The target was the adhesin from Halopseudomonas.

Target sequence: MSIRLSVTGLGLLLTVGAQAAGTEVSIDSSAAHYQGNLMINQASGELQQQVNARAISAGAMPAVSVGQHREGEFAIDAGADLRAHIHGASFSDGNGVLGINQGAGAGNQQINGFRLGAGARPESLDDSVLAQSAAGSSFNSAAELHGAGERLVEIDDQAFSESRGVVQLNQGAGVGNRMVNNLSIRMVE

Starting binder: SNSINFDIILNKKKKSDVIKVTDDGDKNIMRFVGIPKKDMKGAKLKEAYISDEDDDYVSVILIFETKKGKEIKVELKFKKLKGSFELVDVEKV

A model of the two together, with the target as the first chain:
Amino acid sequence: MSIRLSVTGLGLLLTVGAQAAGTEVSIDSSAAHYQGNLMINQASGELQQQVNARAISAGAMPAVSVGQHREGEFAIDAGADLRAHIHGASFSDGNGVLGINQGAGAGNQQINGFRLGAGARPESLDDSVLAQSAAGSSFNSAAELHGAGERLVEIDDQAFSESRGVVQLNQGAGVGNRMVNNLSIRMVE
Amino acid sequence: SNSINFDIILNKKKKSDVIKVTDDGDKNIMRFVGIPKKDMKGAKLKEAYISDEDDDYVSVILIFETKKGKEIKVELKFKKLKGSFELVDVEKV
Repeated sequence: MSIRLSVTGLGLLLTVGAQAAGTEVSIDSSAAHYQGNLMINQASGELQQQVNARAISAGAMPAVSVGQHREGEFAIDAGADLRAHIHGASFSDGNGVLGINQGAGAGNQQINGFRLGAGARPESLDDSVLAQSAAGSSFNSAAELHGAGERLVEIDDQAFSESRGVVQLNQGAGVGNRMVNNLSIRMVE
Repeated sequence: SNSINFDIILNKKKKSDVIKVTDDGDKNIMRFVGIPKKDMKGAKLKEAYISDEDDDYVSVILIFETKKGKEIKVELKFKKLKGSFELVDVEKV
């Protein structure tokens, strides 16, 4: 009888226009007891760019190339509220390598990089590229002049509790933020 | 913009060099290491080295110095796989 529950779907269609007032992303009481390699990209809003990049080799240091490029003009509602939340005991009691990009807004660029290699002579970071570039600008859509809305990022105290390992978190609420979280380890003779 | 970048080179025959550390993000919340935030706030990576290695595992120690001058030692334990490694443990030691 799922068709009878779909009557609530009419309410969803009626609210499409009202969703323009704000942008929110939330991770709520999720991914407890994670193990190993966990990568999360969560975004709401236009022109968001998110990458989790992992490269692990017993041989020579792996090369990783990530380019995030944003170009051109785009409209934003400067009065809109932008919120990013990690609620509850999310990612608790876990172990391993956790990368999270969480972004609310527009034009945010987020990179997590994790590299591990062995056997190669040490080199500079030039062996890998984690690059972000932007050209052009945002402009406020014409409607209002009430100043910037709220920009909120939150992490509940219970998040990541009792977890072990590496956590790379980029959490953003805004416009045009550029965030990089990188860990690279080379084991050489 | 906000960036955290740890680029670490470990030498099996001597203490390793830290090539680059960048931490300039304080206006947006950023997390990069799985150690509790309170233990790592304001800490600088001081030293890193391979602490143990056998046929199955290699362990790496990272030593951080807090703003108050205390040392925090973190051990990363990697299991050796065919052609790769798996991070199996991270501990404050």

All structures and outcomes here were computed, with each design judged at its predicted interface, and none was measured.

The first variant was K27I, at a binder loop lysine that had no consistent contact with the target. This substitution was predicted to worsen binding greatly, so the starting design remained the reference, the best design so far. The variant could not be placed reliably on the target, and with no steady contact to lose, the contacts did not explain the result.

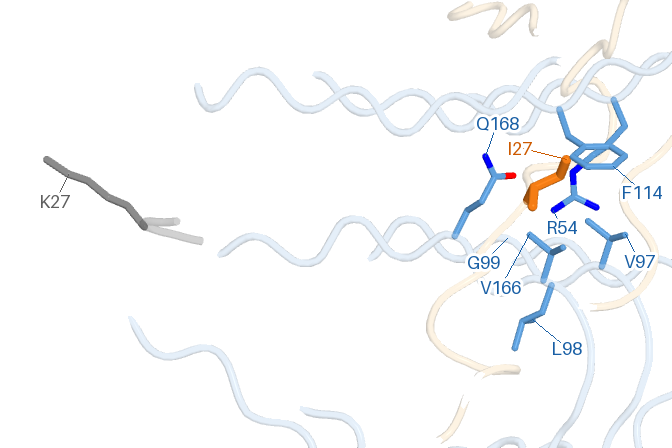
K27I superposed on the earlier design's pose near target V97, F114, V166 and Q168, with the old side chain in gray, the new one in orange and target residues in blue. Dashes in these pictures mark polar contacts in a single prediction; the discussion ignores those that don't recur across predictions.

D7R reversed a charge in the binder's first strand, where the aspartate hydrogen-bonded to target S184. Engineered into the reference, it sharply loosened predicted binding. No dependable model of the complex emerged. Arginine is much longer than aspartate and its side chain donates hydrogen bonds where aspartate's accepts them, so it may have been a poor partner for the serine.

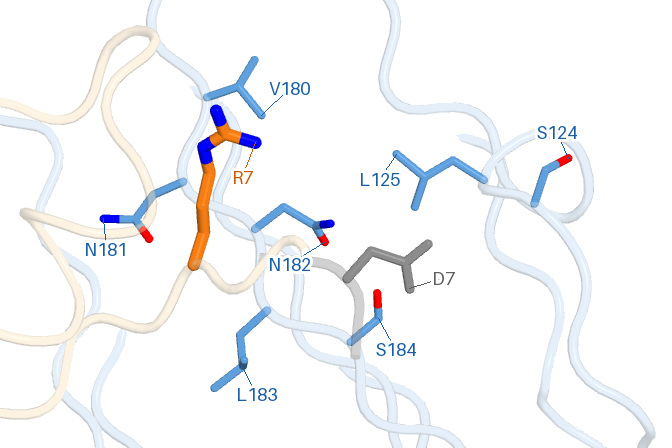
D7R superposed on the earlier design's pose, with target L125 and V180 through S184.

Farther along that strand, N11K replaced an asparagine that hydrogen-bonded to the backbone of target E189. When placed in the reference, it shifted computed binding unfavorably. The binding geometry became uncertain. A lysine beside a glutamate can look attractive, but this contact had been with the main chain, which a short amide may have reached more easily.

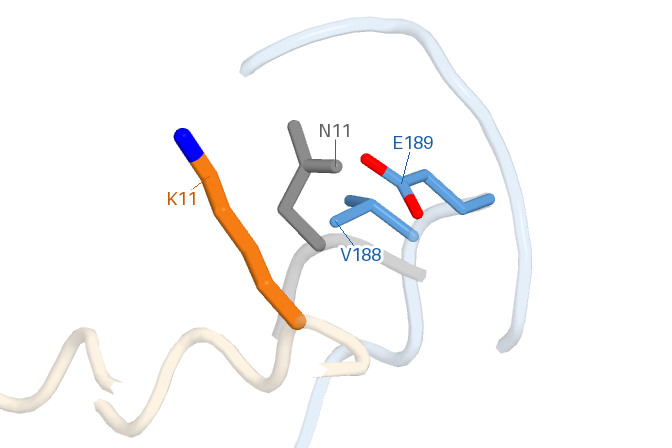
N11K beside target V188 and E189.

Consider next D89E, in the binder's last strand, where the aspartate formed a salt bridge with target R164. Predicted binding worsened, and the model did not settle on a trustworthy arrangement. Since the charge was unchanged, the extra methylene was the likely problem. It could have moved the carboxylate out of position or added unwanted flexibility.

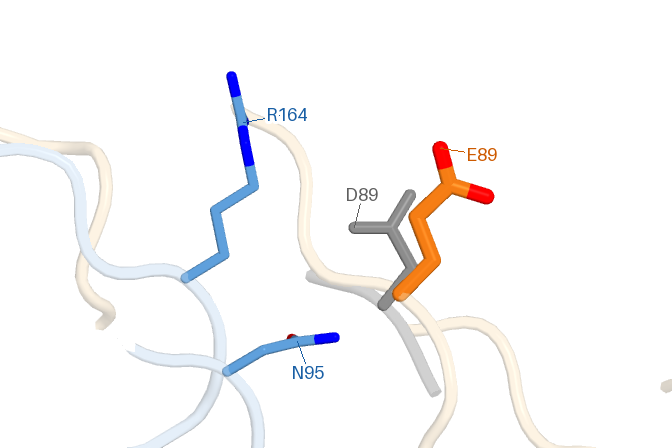
D89E with target N95 and R164.

V90Q altered the neighboring residue, which lay against target G165 and made a backbone hydrogen bond to R164. In the reference, this substitution loosened modelled binding. Where the variant sat was unclear. Valine favors strand geometry and offers a compact nonpolar surface, and a flexible, polar glutamine probably served less well on both counts.

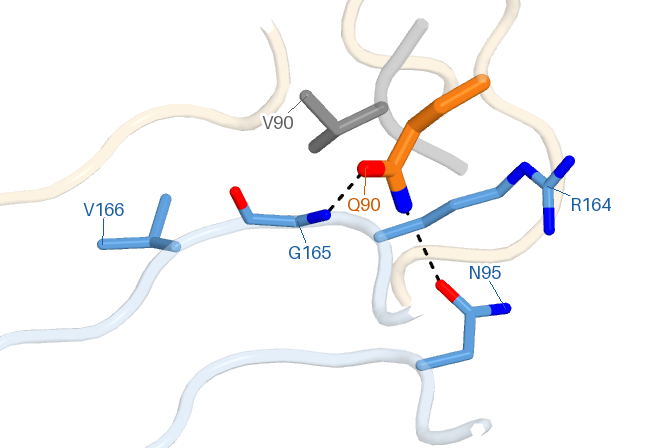
V90Q with target N95, R164, G165 and V166.

K20A shortened a lysine in the binder's second strand that rested against target L125. It moved predicted binding in the unfavorable direction, and no reliable complex was obtained. The methylenes of a lysine can cover a hydrophobic neighbor, and alanine was presumably too short to do that. The reference was still the starting design.

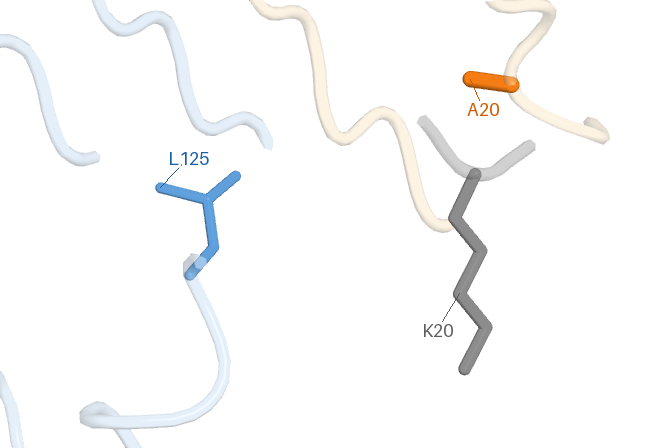
K20A beside target L125.

Then came V33G, at a binder loop valine that only grazed target G165 and V167. This substitution was predicted to improve binding greatly, and the variant became the reference. G33 formed a backbone-to-backbone hydrogen bond with G165. Nearby, binder R31 gained contact with target F160 and V167, and binder K27 with M179, while the bond from binder N11 to the E189 backbone disappeared. Removing the branched side chain probably let the two main chains approach closely enough to pair, and glycine's conformational freedom may have helped. A residue that makes little contact can still be in the way.

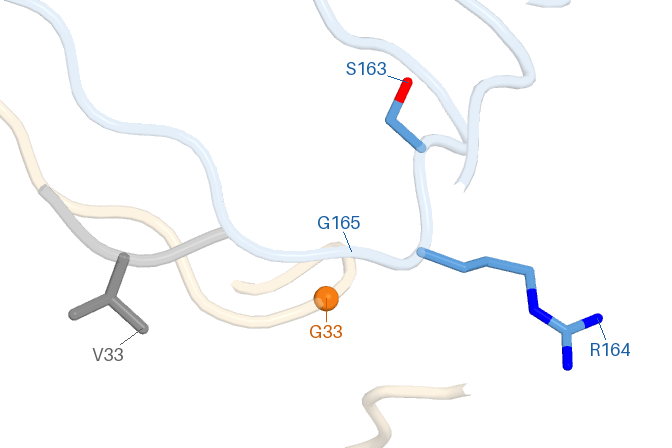
V33G with target S163, R164 and G165, the earlier binder superposed on the variant's pose.

I4N put a polar residue into the first strand, where the isoleucine paired through its backbone with target V180 and N182. Engineered into the new reference, it weakened computed binding by a wide margin. N4 kept that pairing and added a hydrogen bond to target N181. Elsewhere, binder S3 gained contact with V180, D7 with N182 and K27 with V153, but binder V90 lost its backbone bond to R164. These changes did not readily account for so large a drop. One possibility is that asparagine, a poorer strand former than isoleucine and costlier to bury, destabilized the paired segment by more than its new bond could repay.

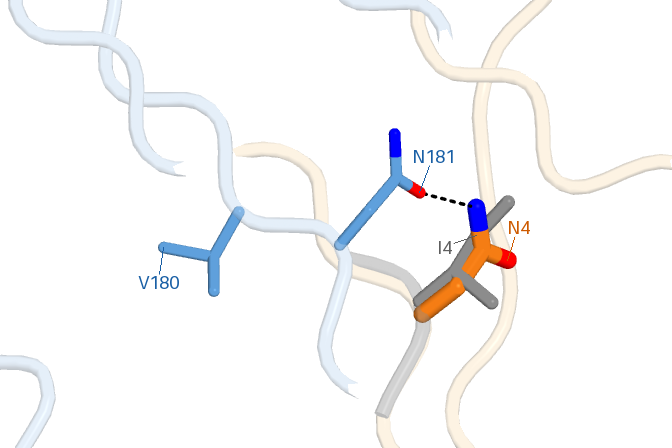
I4N beside target V180 and N181.

L10F enlarged a binder residue that nestled against target I185 and M187 while its backbone paired with R186 and V188. Placed in the reference, it shifted predicted binding strongly for the worse. The variant had no well-defined position on the target. Both residues are hydrophobic, so shape was the likelier issue, with a flat, rigid ring perhaps unable to reproduce the fit of leucine.

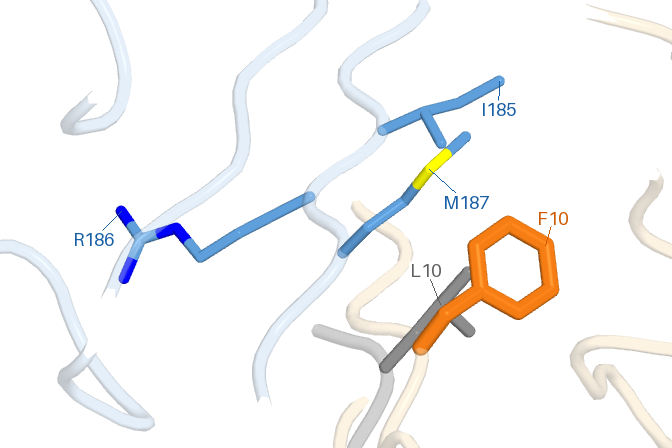
L10F with target I185, R186 and M187.

Consider S84H, at the start of the binder's last strand, where the serine hydrogen-bonded to the backbone of target I56. Modelled binding became much worse. The histidine leaned on I56 and S57 without making that bond. Next door, binder F85 lost contact with I56 and M187, and binder V88 lost its backbone bond to N95. The larger ring seems to have disturbed the seating of the strand, costing more than its own contacts supplied.

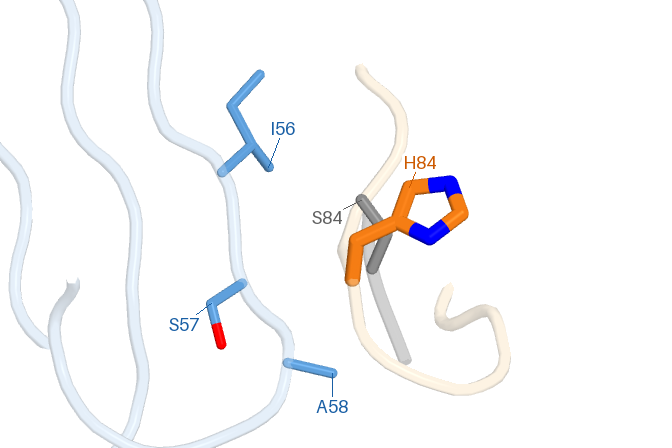
S84H with target I56, S57 and A58.

R31P fell in the binder's third strand. The arginine lay against target F160 and V167 and paired with the V167 backbone. Introduced into the reference, proline severely loosened predicted binding, and the complex could not be modelled with confidence. Proline has no backbone NH to donate and fits poorly within a paired strand. It probably disrupted the pairing while also removing the long side chain that had reached F160.

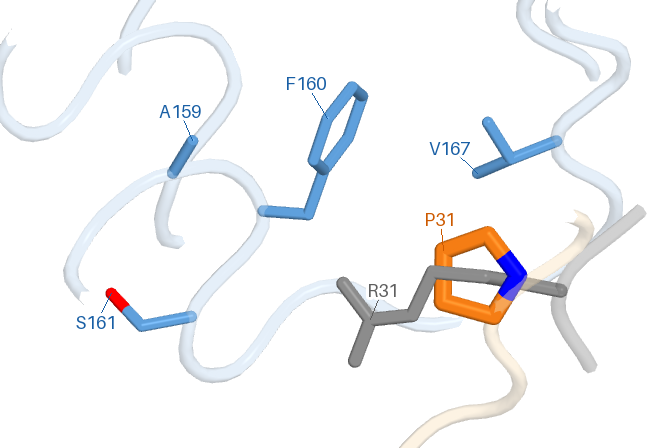
R31P with target A159, F160, S161 and V167.

S3G removed a small side chain from the first strand, at a position that only brushed target V180. This shifted computed binding unfavorably. G3 still made only slight contact with V180, and binder F32 gained contact with L183. However, binder N28 lost its hydrogen bond to the V180 backbone, R31 lost contact with F160, and V90 lost its backbone bond to R164. Glycine may have made the strand too flexible, with effects that spread to other parts of the interface.

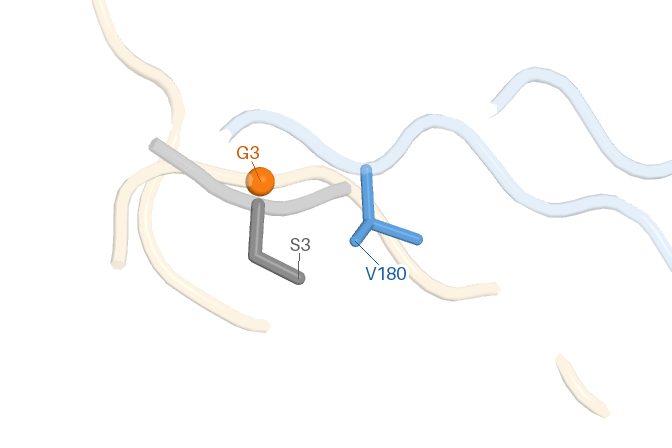
S3G beside target V180.

Next was V58I, which added a carbon to a valine in the binder's fifth strand that touched target M187. It was predicted to leave binding about where it was, and the reference was kept. I58 still touched M187, but binder I50 and F85 no longer did, and F85 also lost contact with A118. The position apparently tolerated either branched side chain, with the extra bulk rearranging the packing around the methionine for no net gain.

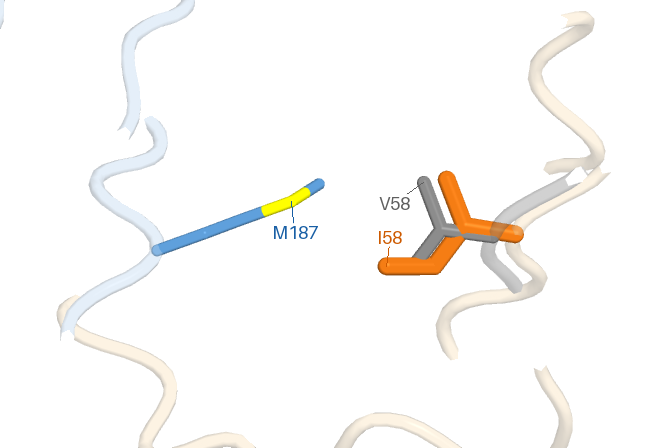
V58I beside target M187.

G33R returned to the binder loop glycine whose backbone paired with target G165. Engineered into the reference, arginine greatly loosened predicted binding, and no credible placement was found. Valine and arginine are chemically very different, yet both fared much worse than glycine. That suggested a need for minimal bulk at this position, or for a backbone conformation that glycine adopts most easily.

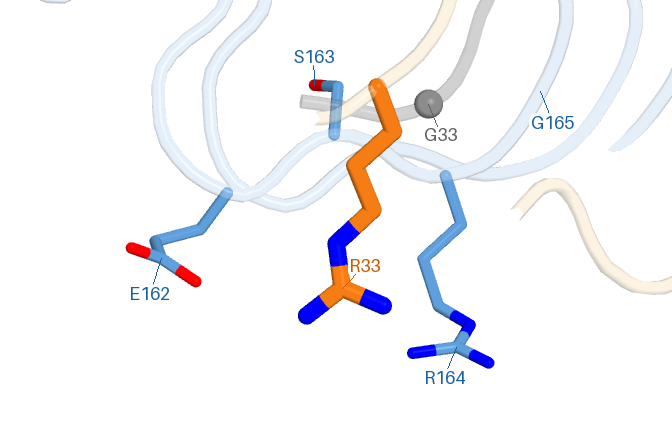
G33R with target E162, S163, R164 and G165.

F85Q replaced a binder phenylalanine that spread across target I56, S57, A58, L116, A118 and M187. When placed in the reference, it shifted modelled binding heavily for the worse. The glutamine hydrogen-bonded to the S57 backbone, but of the other residues it touched only A58 and L116. Binder G83 lost its backbone bond to A58, and farther away S1 lost contact with R178 and R31 with F160. A new polar bond was evidently poor compensation for an aromatic ring covering a largely hydrophobic patch.

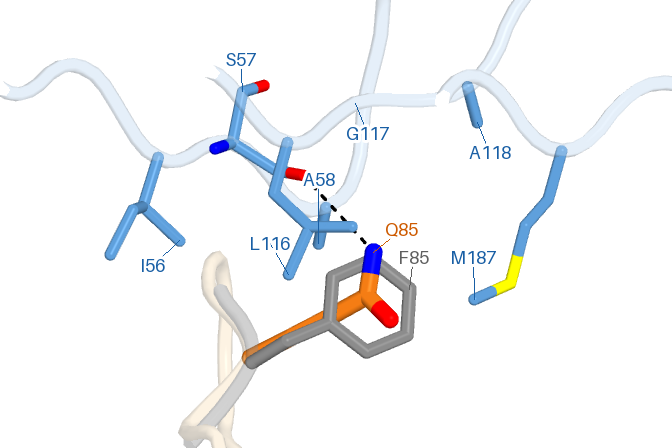
F85Q with target I56, S57, A58, L116, A118 and M187.

Consider F78I, in the binder's sixth strand, where the phenylalanine sat against target L116. Predicted binding improved, and this variant became the reference, with V33G retained. I78 reached both L116 and M187. Binder F32 gained contact with L183, F85 with G117 and L87 with F114, while binder I50 lost contact with M187, F85 with I56 and L87 with V97. Isoleucine kept the site hydrophobic, and its smaller, branched shape probably let the surrounding side chains settle into a better fit.

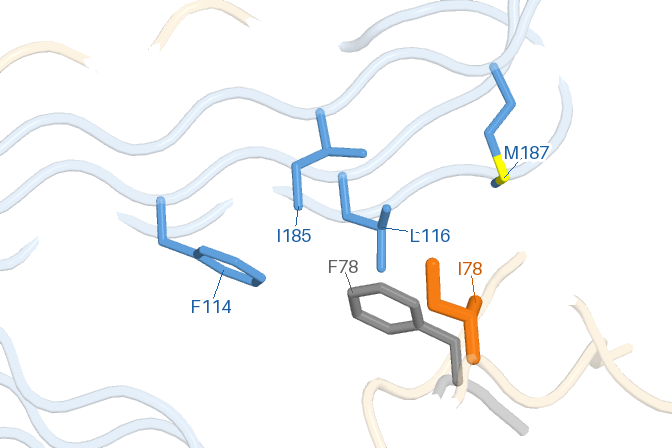
F78I with target F114, L116, I185 and M187.

L10M changed the leucine that, in this reference, touched target M187 and paired through its backbone with R186 and V188. The substitution markedly loosened computed binding and left the position of the binder in doubt. Methionine is close to leucine in size but unbranched and more flexible. Taken with L10F, this suggested that the site depended on the particular shape of leucine, and that hydrophobicity alone was not enough.

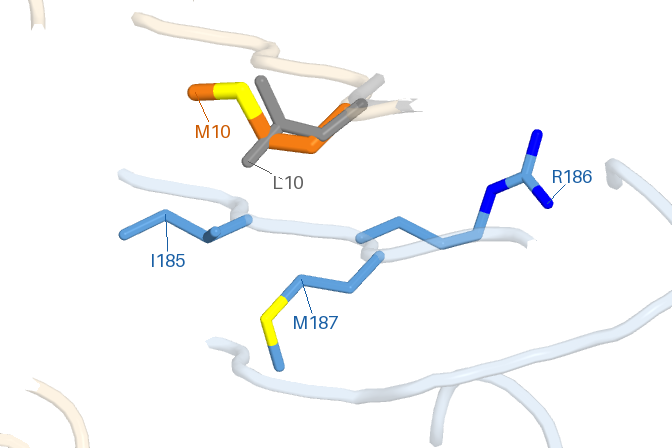
L10M with target I185, R186 and M187.

The best design overall carried V33G and F78I. It was predicted to bind far better than the starting design, and its interface was modelled with confidence.

Final binder: SNSINFDIILNKKKKSDVIKVTDDGDKNIMRFGGIPKKDMKGAKLKEAYISDEDDDYVSVILIFETKKGKEIKVELKIKKLKGSFELVDVEKV

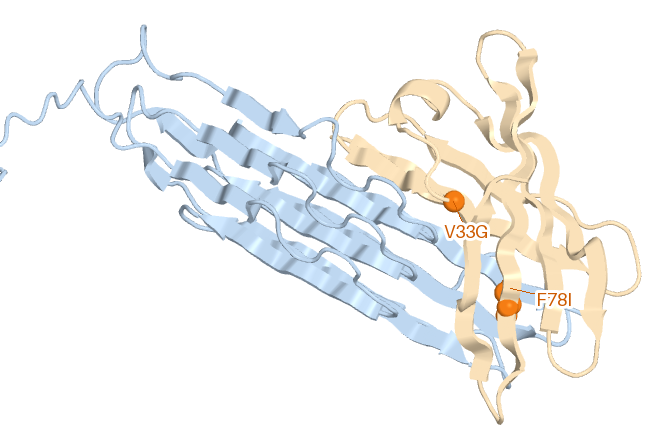
The final complex, with the target in pale blue, the binder in pale orange and the positions that differ from the start as orange spheres.

For this target, the predictions favored backbone pairing supported by well-fitted hydrophobic side chains. Binder N2, I4, F6, I8, L10 and K12 ran along target R178 to V188, while binder I29, R31, G33 and G34 paired with target L169, V167, G165 and S163. These segments did best with strand-friendly residues such as isoleucine at 4, and with glycine at 33, where the main chains met. Glycine at 3, asparagine at 4 and proline at 31 were all disfavored.

Around target L116 and M187, the predictions favored leucine at binder position 10, valine or isoleucine at 58, isoleucine at 78 and phenylalanine at 85. Changing the shape at 10 or making 85 polar was costly. Near target R164 and G165, the preferred binder residues were a short acid at 89 and valine at 90. Serine was favored over histidine at 84. On the starting design, D7, N11, K20 and K27 also did better than their replacements, though the reasons were less certain. In general, the models argued against adding bulk near paired backbones and against trading a well-fitted nonpolar side chain for an extra hydrogen bond.